# Changing an antibody against 7,8-dihydroneopterin aldolase

A phenylalanine on a strand, near an arginine and a short helix, marks this site on 7,8-dihydroneopterin aldolase from Chitinophagaceae. The binder is an antibody Fv. All structures and outcomes here are computed predictions, not measurements.

Target: MFSIELKNLRFFSAHGIYEEERVLGNLYCVNCTVAFPEPEGIIERIEDTVNYQRIFEIIRDRMNNPTPLLETVCMNIGKDIQESFPQLKSIRLSIEKEHPPVEGFEGVFCVTWNKEYQ

Starting design: VH: QVQLQQSGPGLVKPSQTLSLTCAISGDSISSKVVVLNWIRQSPSRGLEWLGRILVKPEDGNDYALSVKSRITINPDTSKNQFSLQLNSVTPEDTAVYYCARRGADNGPNFSIWGQGTLVTVSS VL: DIQMTQSPSSLSASVGDRVTITCRASQTIYWYVAWYQQKPGKAPKLLIYAASFLLSGVPSRFSGSGSGTDFTLTISSLQPEDFATYYCQQSSRRTTFGQGTKVEIK

Modelled complex:
């Protein structure tokens, strides 16, 4: 079983339901891990593995489309990745919002989405 | 590409209303969340943000405290434009006025600027 | 309102110099900072947003850093076209700008 990780992808986007979020935007940190079975034989060609550039493009396109809920963003990214790479056995995706517009909030808000496939 | 074209008179008499229009090409102001801003610049005060509107949903307006009692910013979605009205002007309102907005997809609020309009308030 | 104080107000530099301009906010603005270049008779041109994100098409010699209250614009090797006035801006609620830094030929 191989895992491929895209770590600490930074985006500036206007996701969220609050007016301030739509006006100001926010910084997001995205982490993505996908897992797929070892093919027969040694991997020597890009078509024998999962192309991380394509995964990045899927993430980038969805993160650049302002969406009210981060859960929706996660689900859409996951759906698009699975459609592009049906051999995947699992997808783990997290989207961290750096500055939630909540009075007194001194941390980060993170949505994590995990999916396993048969 | 999204572009902003400003229009309006360059000379306004004291106590009258300054009125400017910003026309948008390459994107619709009614199709998604769009933040539309007015900024002015004078030698004595530098760059001053005047206010913004949020076209969708309506009523995301906010104005700088210094002009809040005198300013109105309105969309005109049928003409794909937005306007600035500043009432009861004085010579201290003499400045170059700019409109500014976010790019077509996503990004920072002031990535696209109009060409600027010098407005002189004088008798 | 949040005050943005730039330093220096002006500087003289030669082509090839490393130039650093600083900006201080009167209260924390996290990473809500943008930097602009303005040449006479032109609108300000956005260079950097969210403290460190370079706008597409801006030369890589420009960089931004900082968080909280202290922010820096750096030009790693000054070019002839970089002689201009630079502004910082807090891009949070009720946006305010710094007073500007004029970069002149030495």
């Amino acid at each position: 079983m191989f895992s491929i990780e895209l770590k600490n992808l930074r985006f500036f986007s206007a996701h969220g339901i609050y007016e301030e979020e739509r006006v100001l935007g926010n910084l997001y940190c995205v982490n993505c891990t996908v897992a797929f079975p070892e093919p027969e034989g040694i991997i020597e060609r890009i078509e024998d593995t999962v192309n991380y550039q394509r995964i990045f493009e899927i993430i980038r396109d969805r993160m650049n489309n302002p969406t009210p809920l981060l859960e929706t963003v996660c689900m859409n990214i996951g759906k698009d990745i699975q459609e592009s790479f049906p051999q995947l056995k699992s997808i783990r995706l997290s989207i961290e919002k750096e500055h939630p517009p909540v009075e007194g909030f001194e941390g980060v808000f993170c949505v994590t989405w995990n999916k396993e496939y048969q | 590409q999204v572009q902003l074209q400003q229009s309006g008179p360059g000379l306004v008499k004291p106590s009258q209303t300054l009125s400017l229009t910003c026309a948008i090409s390459g994107d619709s102001i009614s199709s998604k969340v769009v933040v539309l801003n007015w900024i002015r610049q004078s030698p004595s005060r530098g760059l001053e943000w005047l206010g913004r509107i949020l076209v969708k949903p309506e009523d995301g307006n906010d104005y700088a405290l210094s002009v809040k009692s005198r300013i109105t910013i309105n969309p005109d979605t049928s003409k794909n434009q937005f306007s600035l009205q500043l009432n009861s002007v004085t010579p201290e309102d003499t400045a170059v006025y700019y409109c500014a907005r976010r790019g077509a997809d996503n990004g920072p609020n002031f990535s696209i600027w109009g060409q600027g309009t010098l407005v002189t308030v004088s008798s | 309102d949040i005050q943005m104080t730039q330093s220096p107000s002006s500087l003289s530099a030669s082509v090839g110099d490393r130039v650093t301009i600083t900006c201080r906010a009167s209260q924390t603005i996290y990473w809500y900072v943008a930097w602009y270049q303005q040449k006479p008779g032109k609108a300000p041109k956005l260079l950097i947003y969210a403290a460190s994100f370079l706008l597409s098409g801006v030369p890589s010699r420009f960089s931004g850093s900082g968080s909280g209250t202290d922010f820096t614009l750096t030009i790693s090797s000054l070019q002839p076209e970089d002689f201009a006035t630079y502004y910082c801006q807090q891009s949070s609620r009720r946006t305010t700008f710094g007073q500007g830094t004029k970069v002149e030929i030495k």

Numbering is sequential along each chain, and residues without a heavy-chain or light-chain label belong to the target. Each step modifies the incumbent, the best design so far.

## Step 1: light-chain Trp31→Tyr and Ser52→Asp

Light-chain Trp31 rests against Phe12, Asn26, Leu27 and Glu98, while light-chain Ser52 hydrogen-bonds to Arg10. What do a smaller ring and a negative charge do?

Result: Predicted binding is stronger, and both changes stay. The tyrosine contacts Phe12, Leu27 and His99 and hydrogen-bonds to Leu27's backbone. The aspartate forms a salt bridge with Arg10, a plausible contributor to the gain.

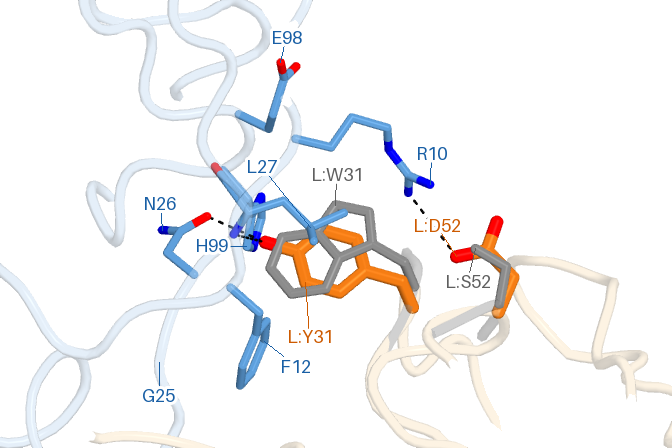
Light-chain Trp31→Tyr and Ser52→Asp near Arg10, Phe12 and Leu27, with old side chains gray, new ones orange and target residues blue. Here and below, any dashes link polar atoms that lie close in one sampled model; the text goes by what most predictions agree on, which may be fewer bonds.

## Step 2: light-chain Asp52→Phe and Phe53→Leu

Light-chain Asp52 pairs with Arg10, and light-chain Phe53 covers Arg10, Phe11, Phe12 and Leu27. What if the ring moves one position earlier?

Result: The variant scores below the incumbent. The new phenylalanine meets Leu27, while the leucine only grazes Phe12 and Leu27. That probably cannot replace the salt bridge and broad aromatic contact.

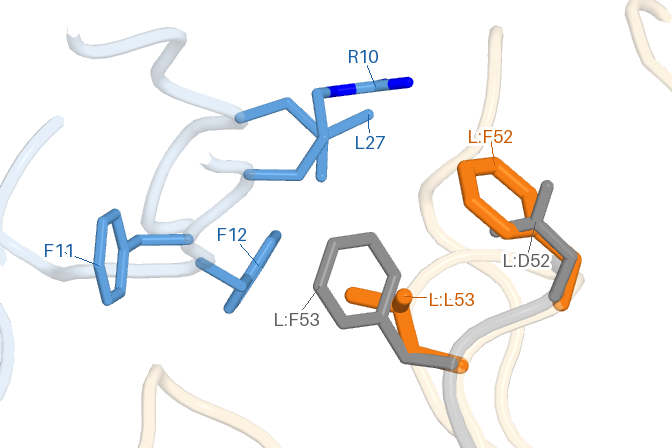
Light-chain Asp52→Phe and Phe53→Leu beside Arg10, Phe11, Phe12 and Leu27.

## Step 3: light-chain Tyr31→Ser and Tyr49→Phe

Light-chain Tyr31 touches Phe12, Leu27 and His99; light-chain Tyr49, in the framework, touches Phe12. What happens when one loses its ring and the other its hydroxyl?

Result: Predicted binding is weaker. The phenylalanine keeps Phe12, but the serine scarcely reaches Leu27, making the missing ring the likelier cause.

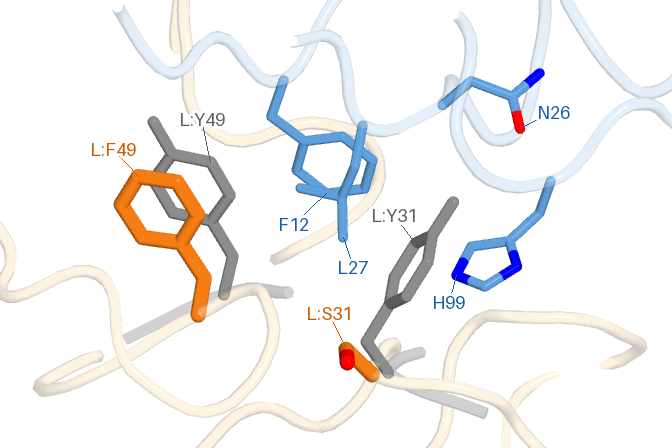
Light-chain Tyr31→Ser and Tyr49→Phe near Phe12, Leu27 and His99.

## Step 4: heavy-chain Val33→Tyr and Asn106→Gly

Heavy-chain Val33, in CDR-H1, contacts Arg22 and Pro66. Heavy-chain Asn106, in CDR-H3, touches Asn64 and Pro66 and hydrogen-bonds to Ala14's backbone. How does shifting bulk between these loops fare?

Result: It comes out ahead in the prediction, giving a new incumbent. The tyrosine additionally reaches Pro68, the glycine brushes Phe12, and heavy-chain Arg102 trades a hydrogen bond to Arg22's backbone for one to Asn64's. Aromatic rings stack well against prolines, which may help here.

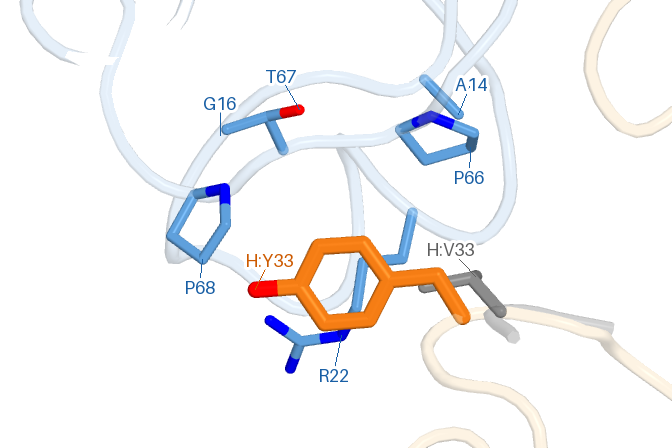
Heavy-chain Val33→Tyr among Arg22, Pro66 and Pro68.

## Step 5: heavy-chain Gly107→Asp and light-chain Asp52→Tyr

Heavy-chain Gly107 grazes Phe12, and light-chain Asp52 pairs with Arg10. What follows when the acid switches chains?

Result: Predicted binding is much weaker. The new aspartate finds no stable partner, and the tyrosine only brushes Arg10 and Leu27. The lost salt bridge probably matters, though heavy-chain contacts with Pro66 and Pro68 also drop away.

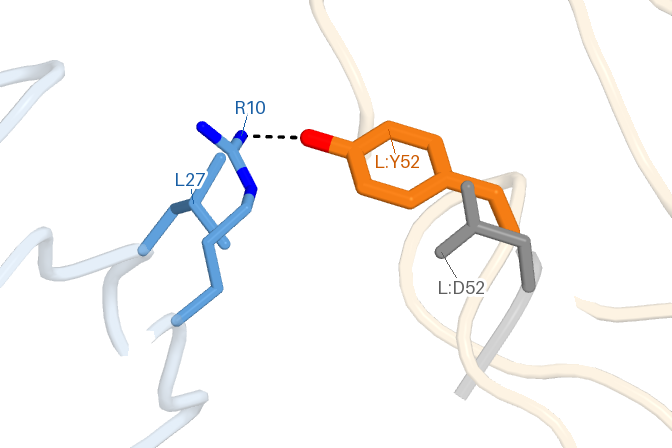
Light-chain Asp52→Tyr beside Arg10 and Leu27.

## Step 6: heavy-chain Tyr33→Phe and light-chain Ser92→Asn

Heavy-chain Tyr33 lies against Arg22, Pro66 and Pro68; light-chain Ser92 skims Leu24. Do these conservative changes register?

Result: The prediction is about level, so the incumbent stays. The phenylalanine keeps those contacts and adds Thr67, while the asparagine still skims Leu24. Heavy-chain Asp59 loses its salt bridge with Arg22. Here the tyrosine's ring appears more important than its hydroxyl.

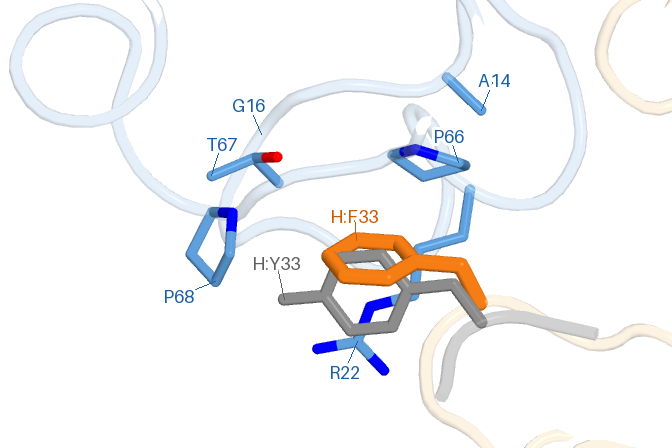
Heavy-chain Tyr33→Phe with Arg22, Pro66, Thr67 and Pro68.

## Step 7: heavy-chain Arg102→Gly and Pro108→Tyr

Heavy-chain Arg102 touches Pro66 and hydrogen-bonds to Asn64's backbone. Heavy-chain Pro108 contacts Phe12, Val23, Leu24 and Gly25. What does reshaping CDR-H3 do?

Result: Predicted binding is essentially unchanged, and the incumbent remains. The glycine loses contact, the new tyrosine keeps Val23 and Leu24, and the antibody repositions. Heavy-chain Tyr33 leaves the prolines for Glu19 and Val23, perhaps compensating.

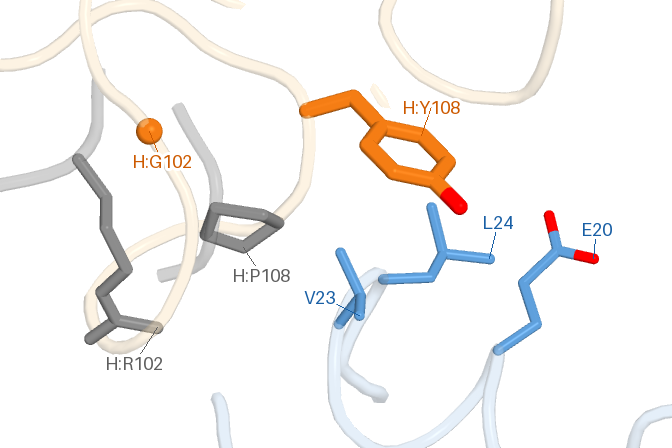
Heavy-chain Arg102→Gly and Pro108→Tyr near Glu20, Val23 and Leu24, with the old binder overlaid on the new pose.

## Step 8: heavy-chain Tyr33→Ile and light-chain Tyr31→Gly

The heavy-chain tyrosine covers Arg22, Pro66 and Pro68; the light-chain one covers Phe12, Leu27 and His99. How do smaller residues compare?

Result: They score far below the incumbent. The isoleucine retains only Arg22, the glycine holds nothing, and the antibody shifts. Stripping aromatic packing from both patches likely explains the drop.

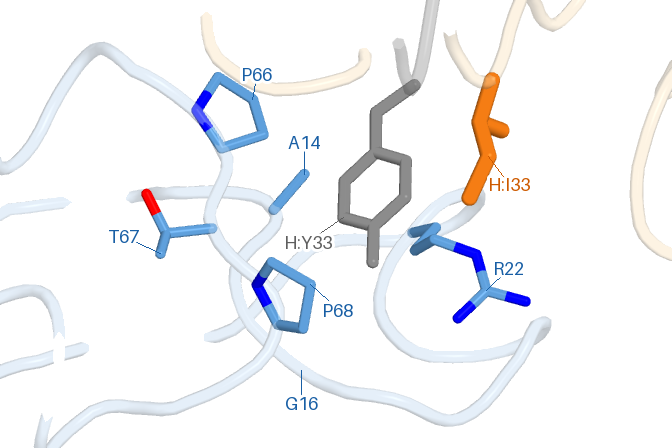
Heavy-chain Tyr33→Ile near Arg22, Pro66 and Pro68.

## Step 9: heavy-chain Asn109→Val and light-chain Asp52→Tyr

Heavy-chain Asn109 lightly touches Phe12, while light-chain Asp52 pairs with Arg10. What do more hydrophobic replacements bring?

Result: The variant comes out far behind in the prediction. Neither new residue holds a lasting contact. As in step 5, depriving Arg10 of its acidic partner is a likely cause.

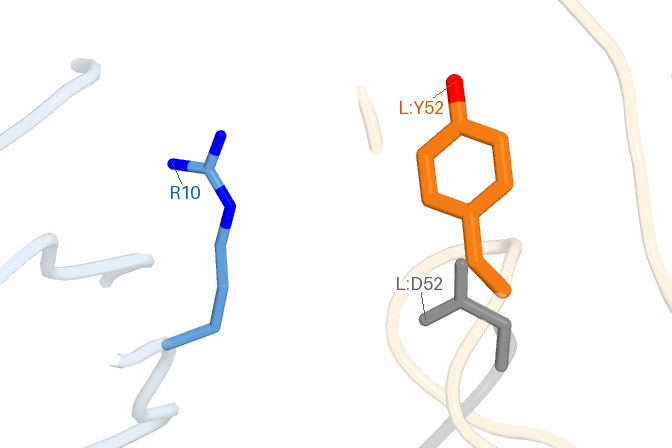
Light-chain Asp52→Tyr with Arg10.

## Step 10: heavy-chain Gly107→Pro and light-chain Ser92→Leu

Heavy-chain Gly107 grazes Phe12, and light-chain Ser92 skims Leu24. What comes of stiffening CDR-H3 and adding bulk to CDR-L3?

Result: Predicted binding weakens. The proline makes no steady contact, and the leucine still only skims Leu24. Heavy-chain Tyr33 loses Pro68 and heavy-chain Arg102 loses Asn64 and Pro66, suggesting an indirect cost.

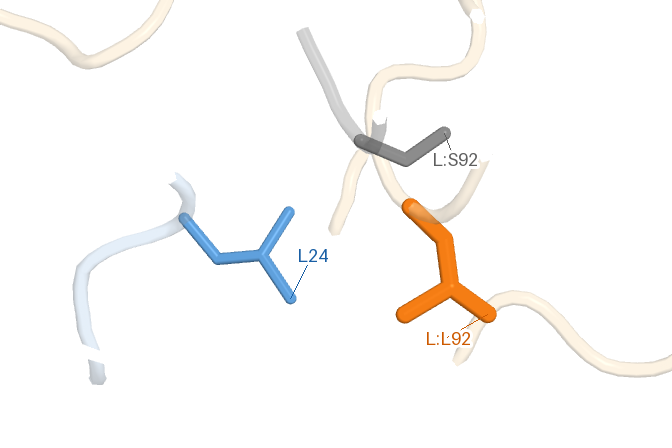
Light-chain Ser92→Leu beside Leu24.

## Step 11: light-chain Tyr49→His and Ala50→Ser

Both original residues sit against Phe12. How does that ring take to more polar neighbours?

Result: This design scores below the incumbent. The histidine keeps Phe12, but the serine contacts Leu27 instead. A less hydrophobic surround may suit Phe12 poorly, although heavy-chain contacts with Asn64, Pro66 and Pro68 are lost too.

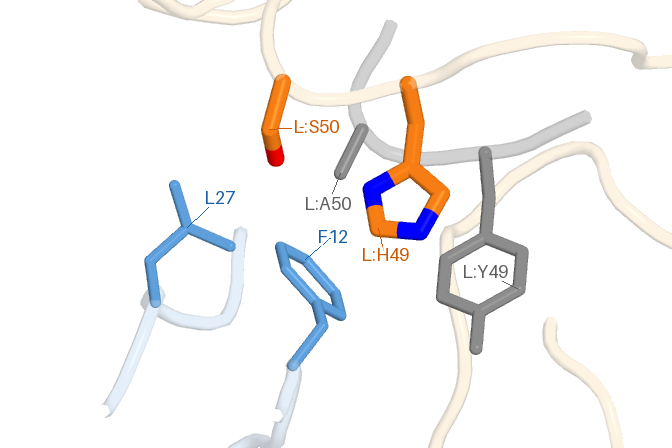
Light-chain Tyr49→His and Ala50→Ser near Phe12 and Leu27.

## Step 12: heavy-chain Tyr33→Gly and light-chain Tyr32→Lys

Heavy-chain Tyr33 covers Arg22, Pro66 and Pro68. Light-chain Tyr32 touches Phe12 and Leu24 and hydrogen-bonds to Gly25's backbone. What if flexibility and charge replace these rings?

Result: The pair comes out behind in the prediction. The antibody moves, the glycine loses contact, and the lysine forms a salt bridge with Glu20. That charge pair apparently cannot repay the lost packing.

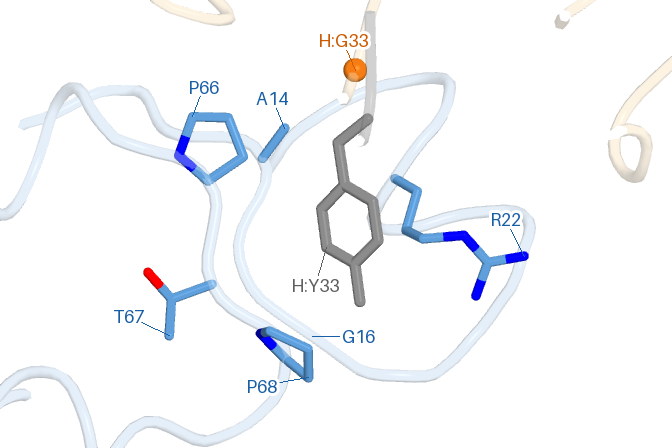
Heavy-chain Tyr33→Gly with Arg22, Pro66 and Pro68.

## Step 13: heavy-chain Lys32→Ile and Gly107→Pro

Heavy-chain Lys32 has no lasting target contact, and heavy-chain Gly107 grazes Phe12. How does the proline fare alongside an isoleucine in CDR-H1?

Result: Predicted binding is stronger, and both changes carry forward. The isoleucine lies against Arg22 and hydrogen-bonds to it through its own backbone. Heavy-chain Tyr33 gains a hydrogen bond to Thr67's backbone, and heavy-chain Arg52 pairs with Glu19. The proline merely grazes Phe12, so a closer CDR-H1 fit is plausible, but the two effects cannot be separated.

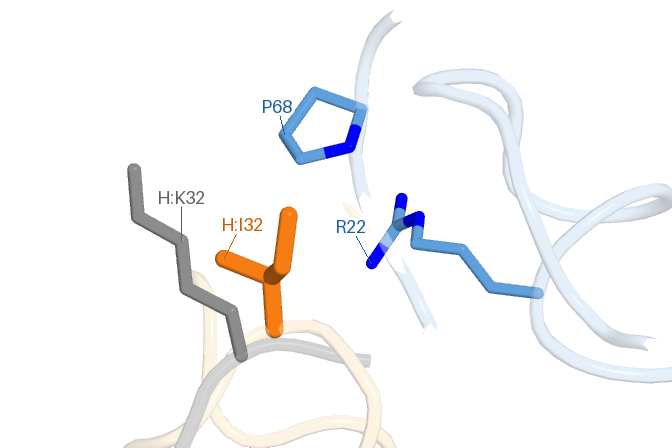
Heavy-chain Lys32→Ile near Arg22 and Pro68, with the old binder overlaid on the new pose.

## Step 14: heavy-chain Arg102→Leu and light-chain Phe53→Trp

Heavy-chain Arg102 touches Pro66; light-chain Phe53 covers Arg10, Phe11, Phe12 and Leu27. What results from removing a charge and enlarging a ring?

Result: The variant scores far below the incumbent. The leucine only brushes Val23, while the tryptophan keeps the same partners. These contacts do not explain so large a drop.

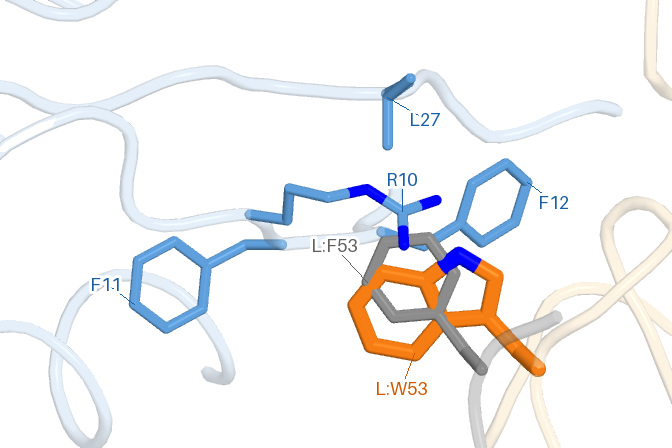
Light-chain Phe53→Trp beside Arg10, Phe11, Phe12 and Leu27.

## Step 15: heavy-chain Tyr33→Leu and Arg52→Lys

Heavy-chain Tyr33 now contacts Ala14, Arg22, Pro66, Thr67 and Pro68, hydrogen-bonding to the Gly16 and Thr67 backbones. Heavy-chain Arg52 pairs with Glu19 and touches Val23. How do leucine and lysine compare?

Result: Predicted binding is weaker. The leucine keeps only Arg22 and Pro66; the lysine loses Glu19 and scarcely reaches Val23. Hydrophobicity and charge seem insufficient without the matching shapes.

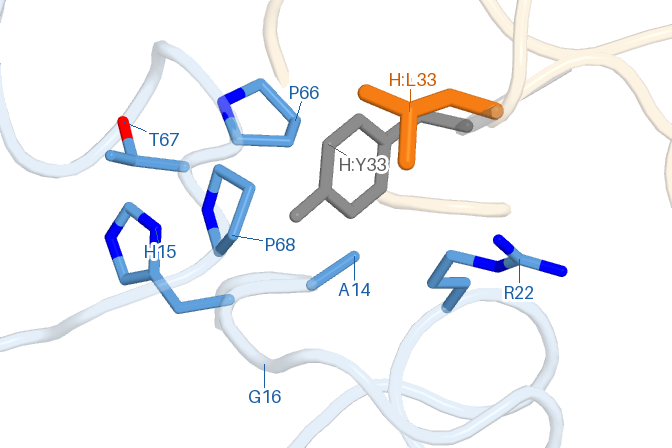
Heavy-chain Tyr33→Leu among Gly16, Arg22, Pro66, Thr67 and Pro68.

## The best design

The step 13 design is best overall, with predicted binding far stronger than the start. It carries light-chain Trp31→Tyr and Ser52→Asp, plus heavy-chain Lys32→Ile, Val33→Tyr, Asn106→Gly and Gly107→Pro.

Final design: VH: QVQLQQSGPGLVKPSQTLSLTCAISGDSISSIYVVLNWIRQSPSRGLEWLGRILVKPEDGNDYALSVKSRITINPDTSKNQFSLQLNSVTPEDTAVYYCARRGADGPPNFSIWGQGTLVTVSS VL: DIQMTQSPSSLSASVGDRVTITCRASQTIYYYVAWYQQKPGKAPKLLIYAADFLLSGVPSRFSGSGSGTDFTLTISSLQPEDFATYYCQQSSRRTTFGQGTKVEIK

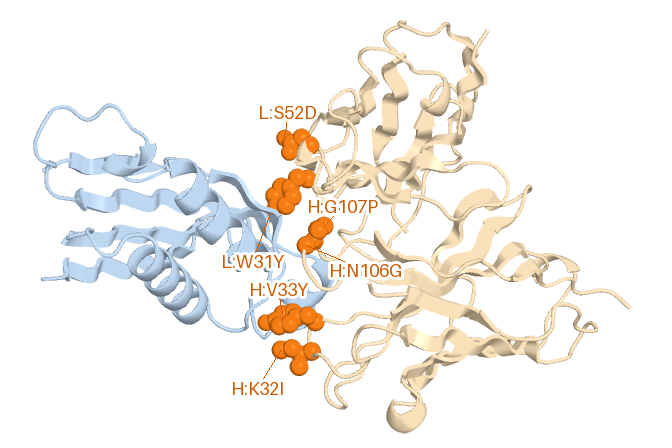
The final complex, with the target pale blue, the binder pale orange and side chains that differ from the start as orange spheres.

## What this target wants

Because changes come in pairs, individual preferences are inferred. Around Phe12 and Leu27, the predictions favor aromatics at light-chain 31, 32, 49 and 53, with alanine at light-chain 50. Opposite Arg10, they favor aspartate at light-chain 52.

Between Arg22 and the Pro66–Pro68 loop, they favor tyrosine or phenylalanine at heavy-chain 33. Along the helix, they favor a hydrophobic residue at heavy-chain 32 against Arg22, and arginine at heavy-chain 52 facing Glu19.

The predictions argue against replacing those aromatics with small or aliphatic residues, making Phe12's neighbours more polar, or trading Arg10's acidic partner for a ring.